# Designing a minibinder against a Bacteroides ferredoxin

The target is ferredoxin from an unclassified Bacteroides, possibly just one domain of it: MANVKDIEGIGPVLGDKLEKAGIVTVESLLENGATRSGRANIARETGISESQILDFVNMADLMRVKGVGAEFAELLQAAGVDTIKELRTRNAENLQQKLEEVHAEKGLTRRVPSLDMVRDFIAQAGSTDPSITY

The starting binder, our first template: QRSRYSERERAYYRRYYYRRLRRAYESGSYDPAELAALRELYREEWRAKGLSDDEFEEVVRAAR

Every structure and binding outcome here is predicted, not measured.

## The binder's middle loop and second helix

Problem: This variant changes tyrosine 30 to arginine and glutamate 34 to glutamine. Loop residue Tyr30 contacts the target's Gly80 backbone and Arg90, while Glu34, on the second helix, engages the target's Arg90, Asn91 and Asn94. Is predicted binding better, worse or tied?

Solution: Far worse, with no reliable pose. Adding positive charge and removing negative charge beside the target's Arg90 could both hurt.

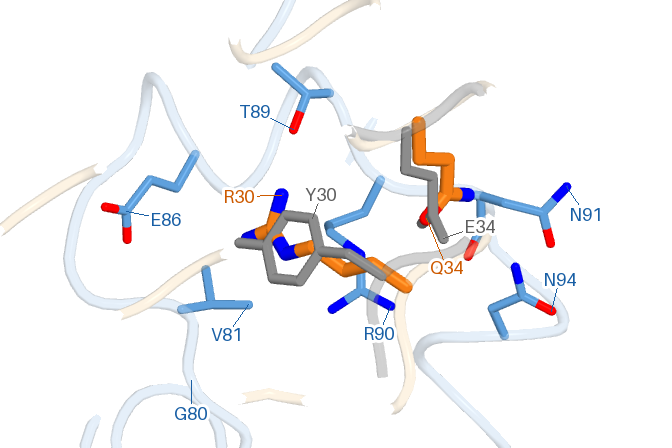
Tyrosine 30 to arginine and glutamate 34 to glutamine, overlaid on the template's pose, with old side chains gray, new ones orange and target residues, including Gly80, Arg90 and Asn94, blue. Each close-up shows one of several predicted models, with close polar atoms joined by dashes; the description keeps to bonds found in a majority of the models.

Problem: Glu34 salt-bridges to the target's Arg90 and hydrogen-bonds to its Asn94 and Asn91 backbone. Would glutamate 34 to glycine alone compromise the predicted hold?

Solution: Yes, severely, leaving the pose uncertain. Glycine offers none of those side-chain bonds and may also loosen the helix.

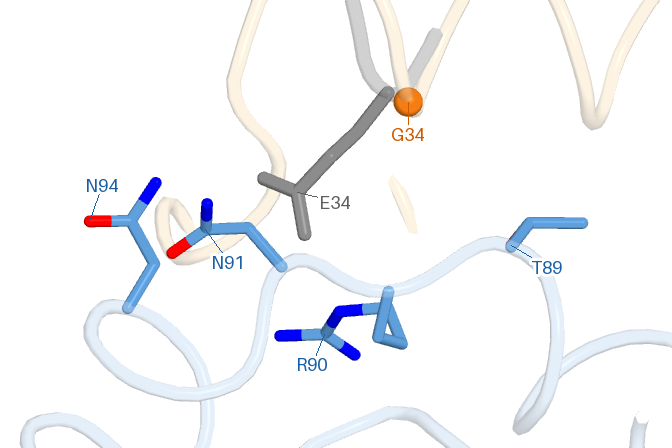
Glutamate 34 to glycine, near the target's Arg90, Asn91 and Asn94.

Problem: Tyr30 rests on the target's Arg90, and Ala37 grazes its Thr89. Do tyrosine 30 to serine and alanine 37 to lysine make the binder less effective in the prediction?

Solution: Yes, and no dependable pose emerges. Serine may be too small to cover the target's Arg90, or lysine too bulky beside its Thr89.

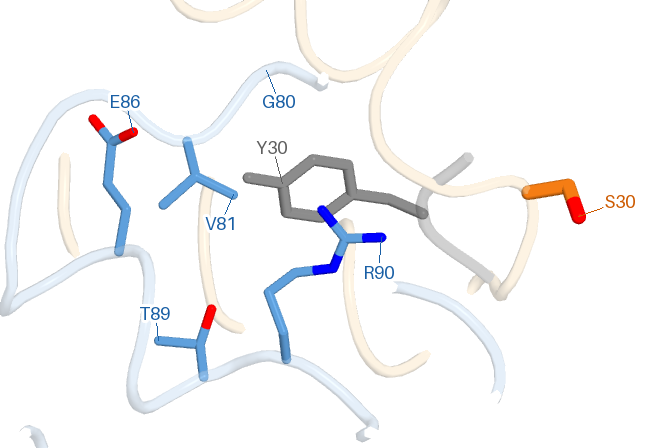
Tyrosine 30 to serine, near the target's Gly80 and Arg90.

Problem: Glu45, further along the second helix, packs and salt-bridges with the target's Lys85. Is glutamate 45 to proline predicted to be better, worse or a tie?

Solution: Worse, with no settled placement. Proline removes the charge pair and probably disrupts the helix.

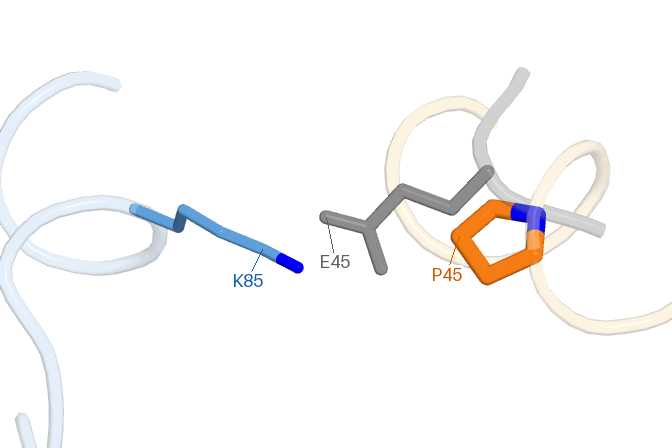
Glutamate 45 to proline, beside the target's Lys85.

## The first helix and its neighbors

Problem: Tyr5, in the opening loop, has no steady target contact, and Tyr12, on the first helix, packs against the target's Arg36. Would tyrosine 5 to leucine with tyrosine 12 to phenylalanine weaken the modelled grip?

Solution: No, it is predicted to tighten, and this variant becomes the template. Neither new residue touches the target steadily, but the binder's Tyr42 now packs on the target's Glu86, and its Lys49 hydrogen-bonds to the target's Tyr134 backbone. Any benefit seems indirect, and neither substitution can take sole credit.

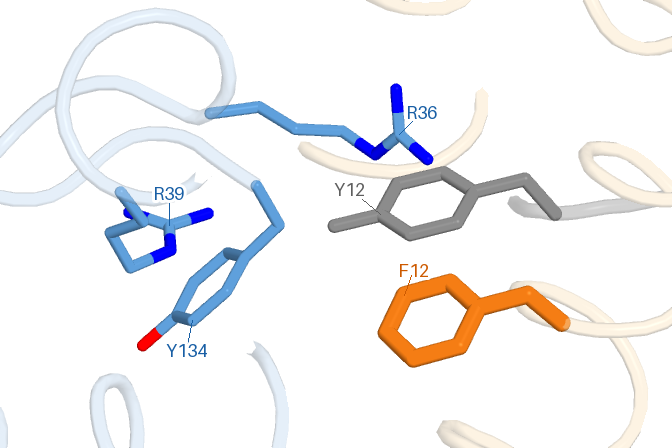
Tyrosine 12 to phenylalanine, near the target's Arg36, Arg39 and Tyr134.

Problem: Arg20, on the first helix, salt-bridges to the target's Asp82 and Glu86. Does arginine 20 to valine reduce predicted binding?

Solution: Yes. Valine only brushes the target's Asp82, and new contacts elsewhere do not compensate. This acidic patch seems to need a long, positive side chain.

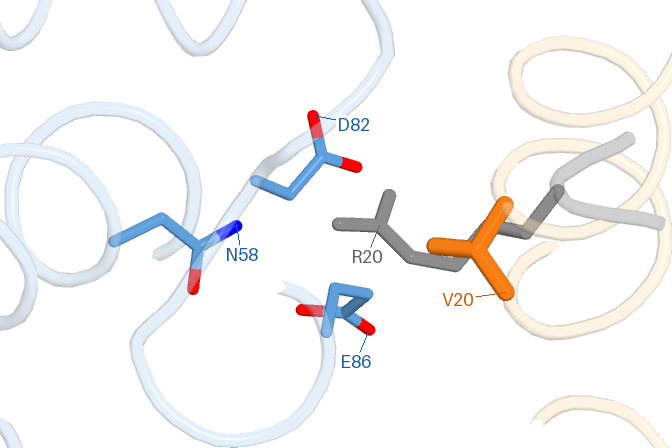
Arginine 20 to valine, facing the target's Asp82 and Glu86.

## Around the target's Lys85 and Glu86

Problem: Tyr42, on the second helix, packs and hydrogen-bonds with the target's Glu86. How does tyrosine 42 to histidine compare in the prediction: better, worse or tied?

Solution: Worse. Histidine hardly meets the target's Glu86, probably because it lacks the reach of tyrosine's hydroxyl.

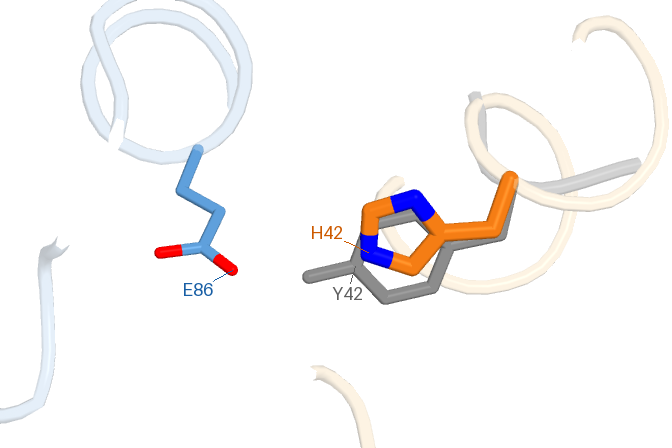
Tyrosine 42 to histidine, beside the target's Glu86.

Problem: In this template, Glu45 pairs with the target's Lys85 and packs on its Tyr134. Would glutamate 45 to phenylalanine loosen the predicted hold?

Solution: Yes, greatly, and the pose becomes unreliable. A ring might suit a neighboring tyrosine, but it apparently cannot replace the salt bridge.

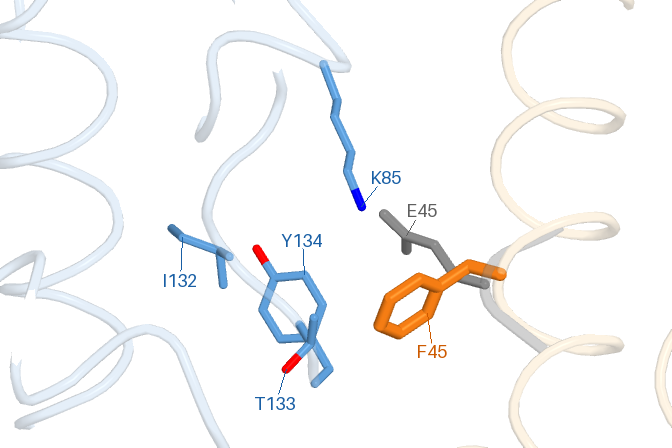
Glutamate 45 to phenylalanine, near the target's Lys85 and Tyr134.

Problem: Does glutamate 45 to lysine, at that same contact with the target's Lys85 and Tyr134, make the binder less effective as modelled?

Solution: Yes, much less, with no trustworthy pose. Reversing the charge probably turns attraction to the target's Lys85 into repulsion.

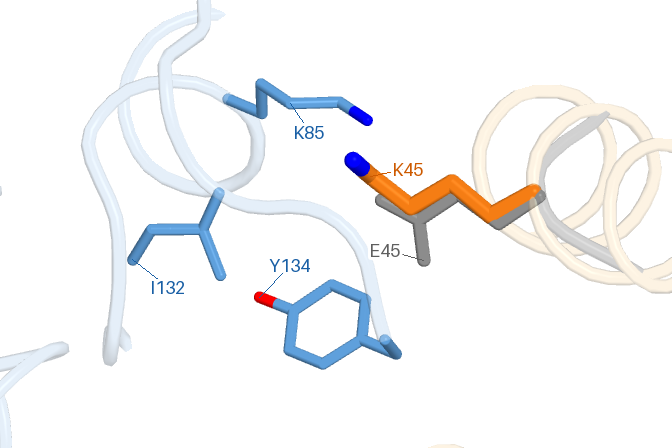
Glutamate 45 to lysine, overlaid on the template's pose beside the target's Lys85 and Tyr134.

## From the target's Asp82 and Arg90 to its Tyr134

Problem: Arg20 bridges the target's Asp82 and Glu86, and Tyr30 packs on its Arg90. Are arginine 20 to lysine and tyrosine 30 to proline together predicted to be better, worse or tied?

Solution: Worse. Lysine keeps both salt bridges, but proline makes no steady contact, and the binder's Ser29 loses its hydrogen bonds to the target's Arg90. That suggests a disturbed loop, although this pair cannot isolate the cause.

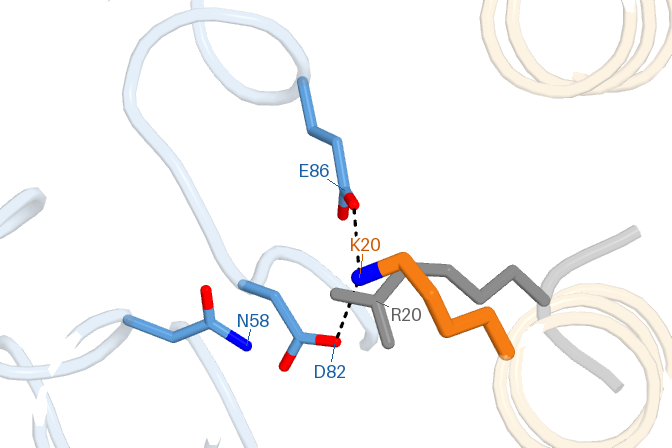
Arginine 20 to lysine, near the target's Asp82 and Glu86.

Problem: Loop residue Ser29 hydrogen-bonds to the target's Arg90 and packs on its Lys98, while Leu41, on the second helix, packs on its Lys85 and Glu86. Would serine 29 to alanine with leucine 41 to methionine compromise the computed hold?

Solution: Yes, badly, and no clear pose remains. Alanine lacks serine's hydroxyl and methionine reshapes the packing, so either could be responsible.

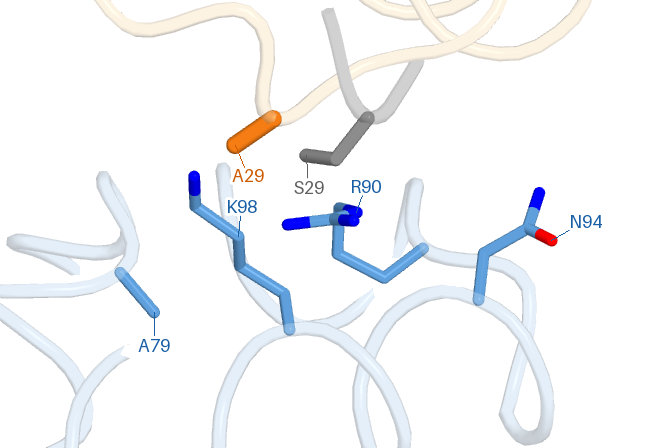
Serine 29 to alanine, near the target's Arg90 and Lys98.

Problem: Lys49, on the second helix, packs on the target's Tyr134 and hydrogen-bonds to its backbone. Does lysine 49 to leucine make for a less effective binder in the prediction?

Solution: No, a more effective one, which becomes the template. Leucine gives up the hydrogen bond but keeps the packing, and a nonpolar side chain plausibly suits the aromatic ring. The binder's Glu9 loses a salt bridge to the target's Arg36, but Leu5 now packs there, and Phe12 settles on the target's Ser51 and Leu54.

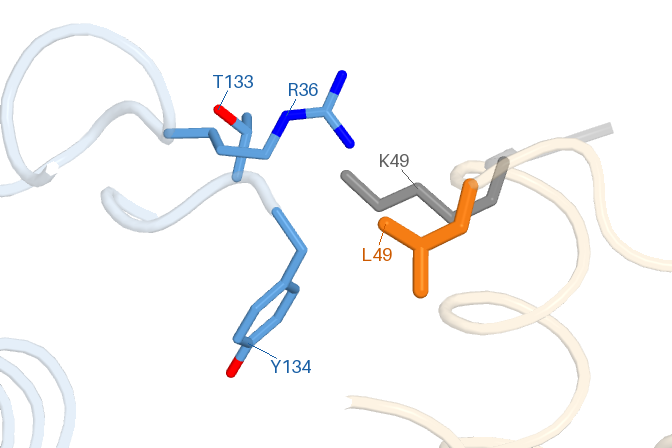
Lysine 49 to leucine, beside the target's Tyr134.

## Along the target's Lys85 to Asn94

Problem: Loop residue Asp31 hydrogen-bonds to the target's Asn94, and Leu41 lies against its Lys85 and Glu86. Is aspartate 31 to leucine with leucine 41 to aspartate predicted to be better, worse or a tie?

Solution: Far worse. Asp41 gains a salt bridge to the target's Arg88 but stops packing on its Glu86. Leu31 only skims the target's Asn94, to which the binder's Glu34 also loses its hydrogen bond. Losses at either site may outweigh the new charge pair.

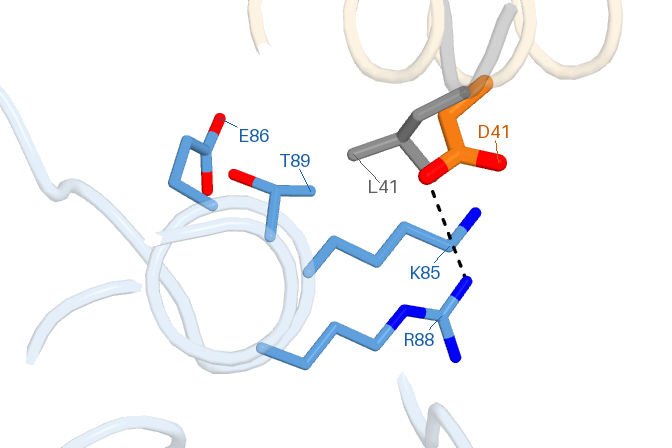
Leucine 41 to aspartate, near the target's Lys85, Glu86 and Arg88.

Problem: Tyr30 packs on the target's Arg90. Would tyrosine 30 to leucine weaken the predicted hold?

Solution: Probably not: it stays about the same, and the template is kept. Leucine also packs on the target's Arg90, suggesting that nonpolar bulk matters more here than an aromatic ring.

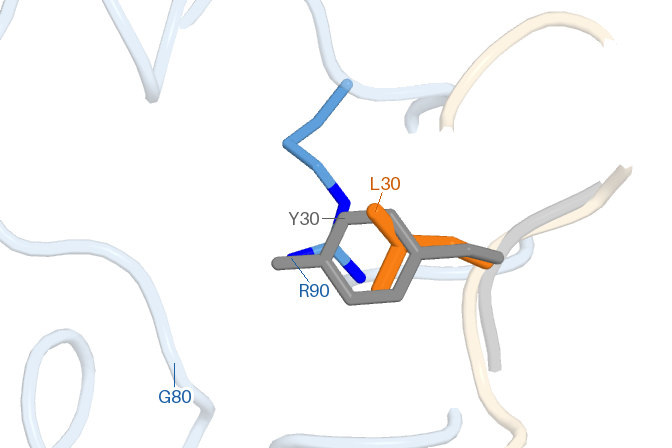
Tyrosine 30 to leucine, near the target's Gly80 and Arg90.

Problem: Leu41 sits against the target's Lys85 and Glu86. Does leucine 41 to tyrosine make the modelled binder less effective?

Solution: Yes, far less. Tyrosine packs on the target's Arg88 and Thr89 instead, perhaps because its ring does not fit leucine's space.

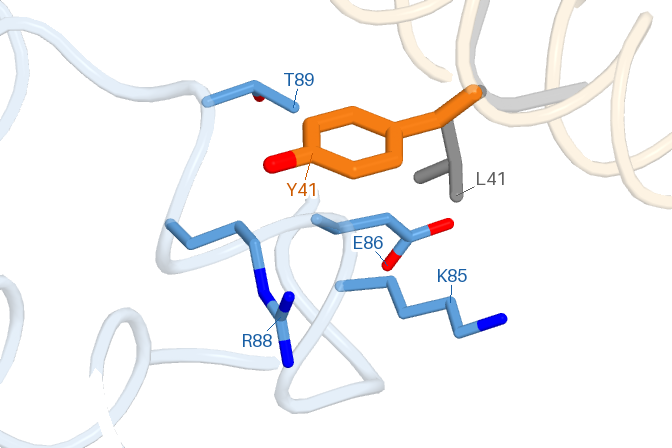
Leucine 41 to tyrosine, among the target's Lys85, Glu86, Arg88 and Thr89.

## The target's Asp82 and its surroundings

Problem: In the current template, Arg20 salt-bridges only to the target's Asp82. Is arginine 20 to lysine, by itself, predicted to be better, worse or tied?

Solution: Better, and it becomes the template. Lysine pairs with both Asp82 and Glu86 of the target, and the binder's Ser27 backbone gains a hydrogen bond to the target's Lys98. The compact charged tip may fit better between the acids. This also points to proline as the likelier problem in the earlier pair.

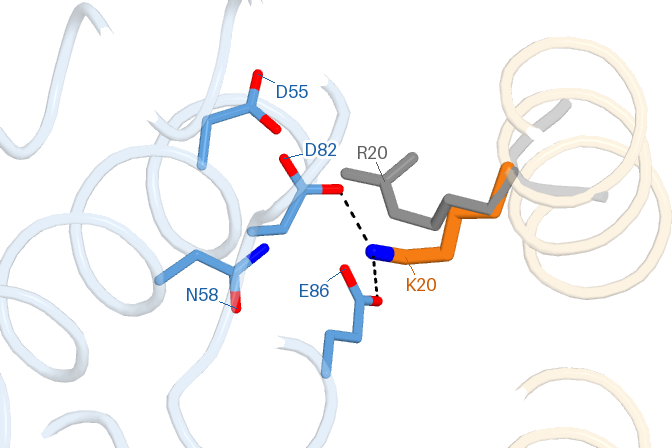
Arginine 20 to lysine, facing the target's Asp82 and Glu86.

Problem: Leu41 still packs on the target's Lys85 and Glu86. Would leucine 41 to phenylalanine compromise the expected hold?

Solution: Yes, greatly. Phenylalanine keeps both contacts and adds the target's Thr89, but the binder's Arg23 loses its bonds to the target's Gly80 and Glu86. As with tyrosine, extra bulk may shift the interface.

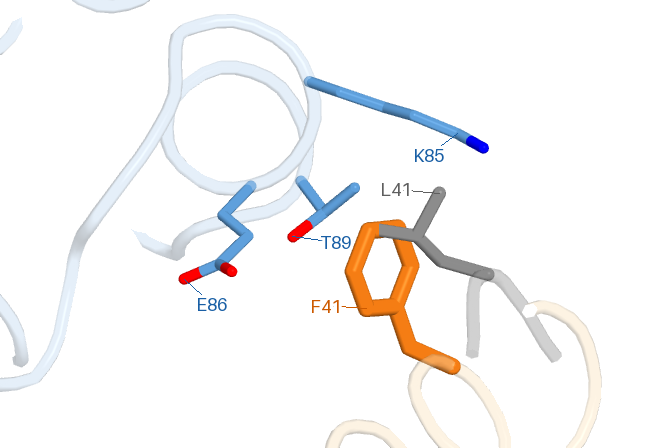
Leucine 41 to phenylalanine, near the target's Lys85, Glu86 and Thr89.

Problem: Tyr30 contacts the target's Gly80 backbone and Arg90, and Glu45 its Lys85 and Tyr134. Do tyrosine 30 to arginine and glutamate 45 to aspartate lower predicted binding?

Solution: Yes, sharply. Aspartate preserves both contacts, whereas arginine makes no steady ones, and the binder's Arg23 and Ser29 lose bonds. Repulsion from the target's Arg90 is plausible, but neither substitution is tested alone.

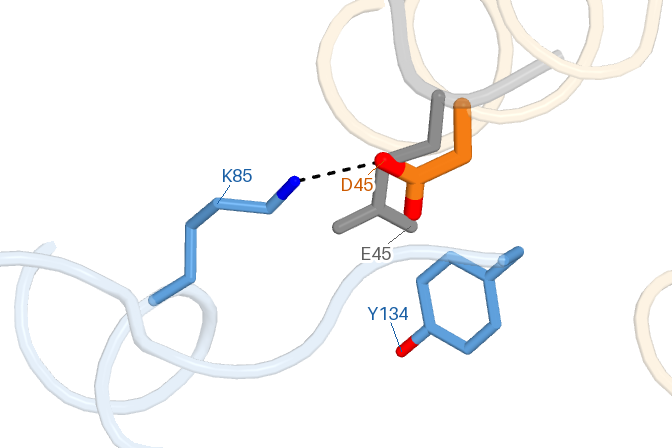
Glutamate 45 to aspartate, beside the target's Lys85 and Tyr134.

## What this target wants

The best design carries tyrosine 5 to leucine, tyrosine 12 to phenylalanine, lysine 49 to leucine and arginine 20 to lysine. It is predicted to bind far better than the start, with a confidently modelled interface.

Its sequence: QRSRLSERERAFYRRYYYRKLRRAYESGSYDPAELAALRELYREEWRALGLSDDEFEEVVRAAR

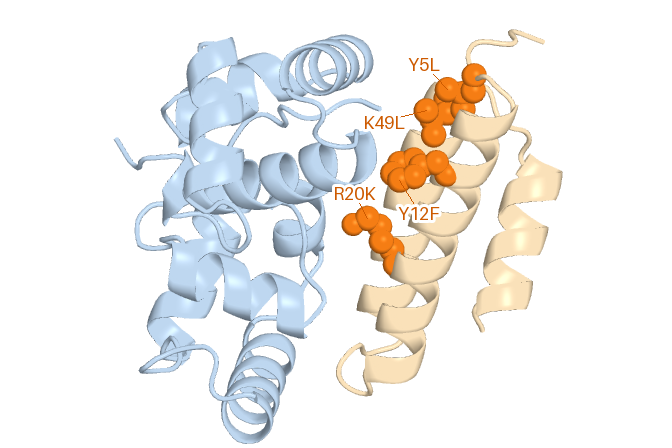
The final complex, with the target pale blue, the binder pale orange and side chains that differ from the start as orange spheres.

The predictions favor matched charges: binder Lys20 and Arg23 against the target's Asp82 and Glu86, Glu34 against its Arg90, and Glu45 against its Lys85. They favor keeping the binder's hydrogen bonds too, from Tyr42 to the target's Glu86, Ser29 to its Arg90 and Asp31 to its Asn94, though the latter two are changed only in pairs.

For packing, they favor binder Leu41 on the target's Lys85 and Glu86, Leu49 on its Tyr134, and tyrosine or leucine at binder position 30 on its Arg90. Binder Leu5 and Phe12, tested only together, cover the target's Arg36, Ser51 and Leu54.

The predictions argue against stripping the charge from binder positions 20, 34 or 45, shortening Tyr42, or putting a ring at 41. Less certainly, they discourage arginine, serine or proline at binder position 30.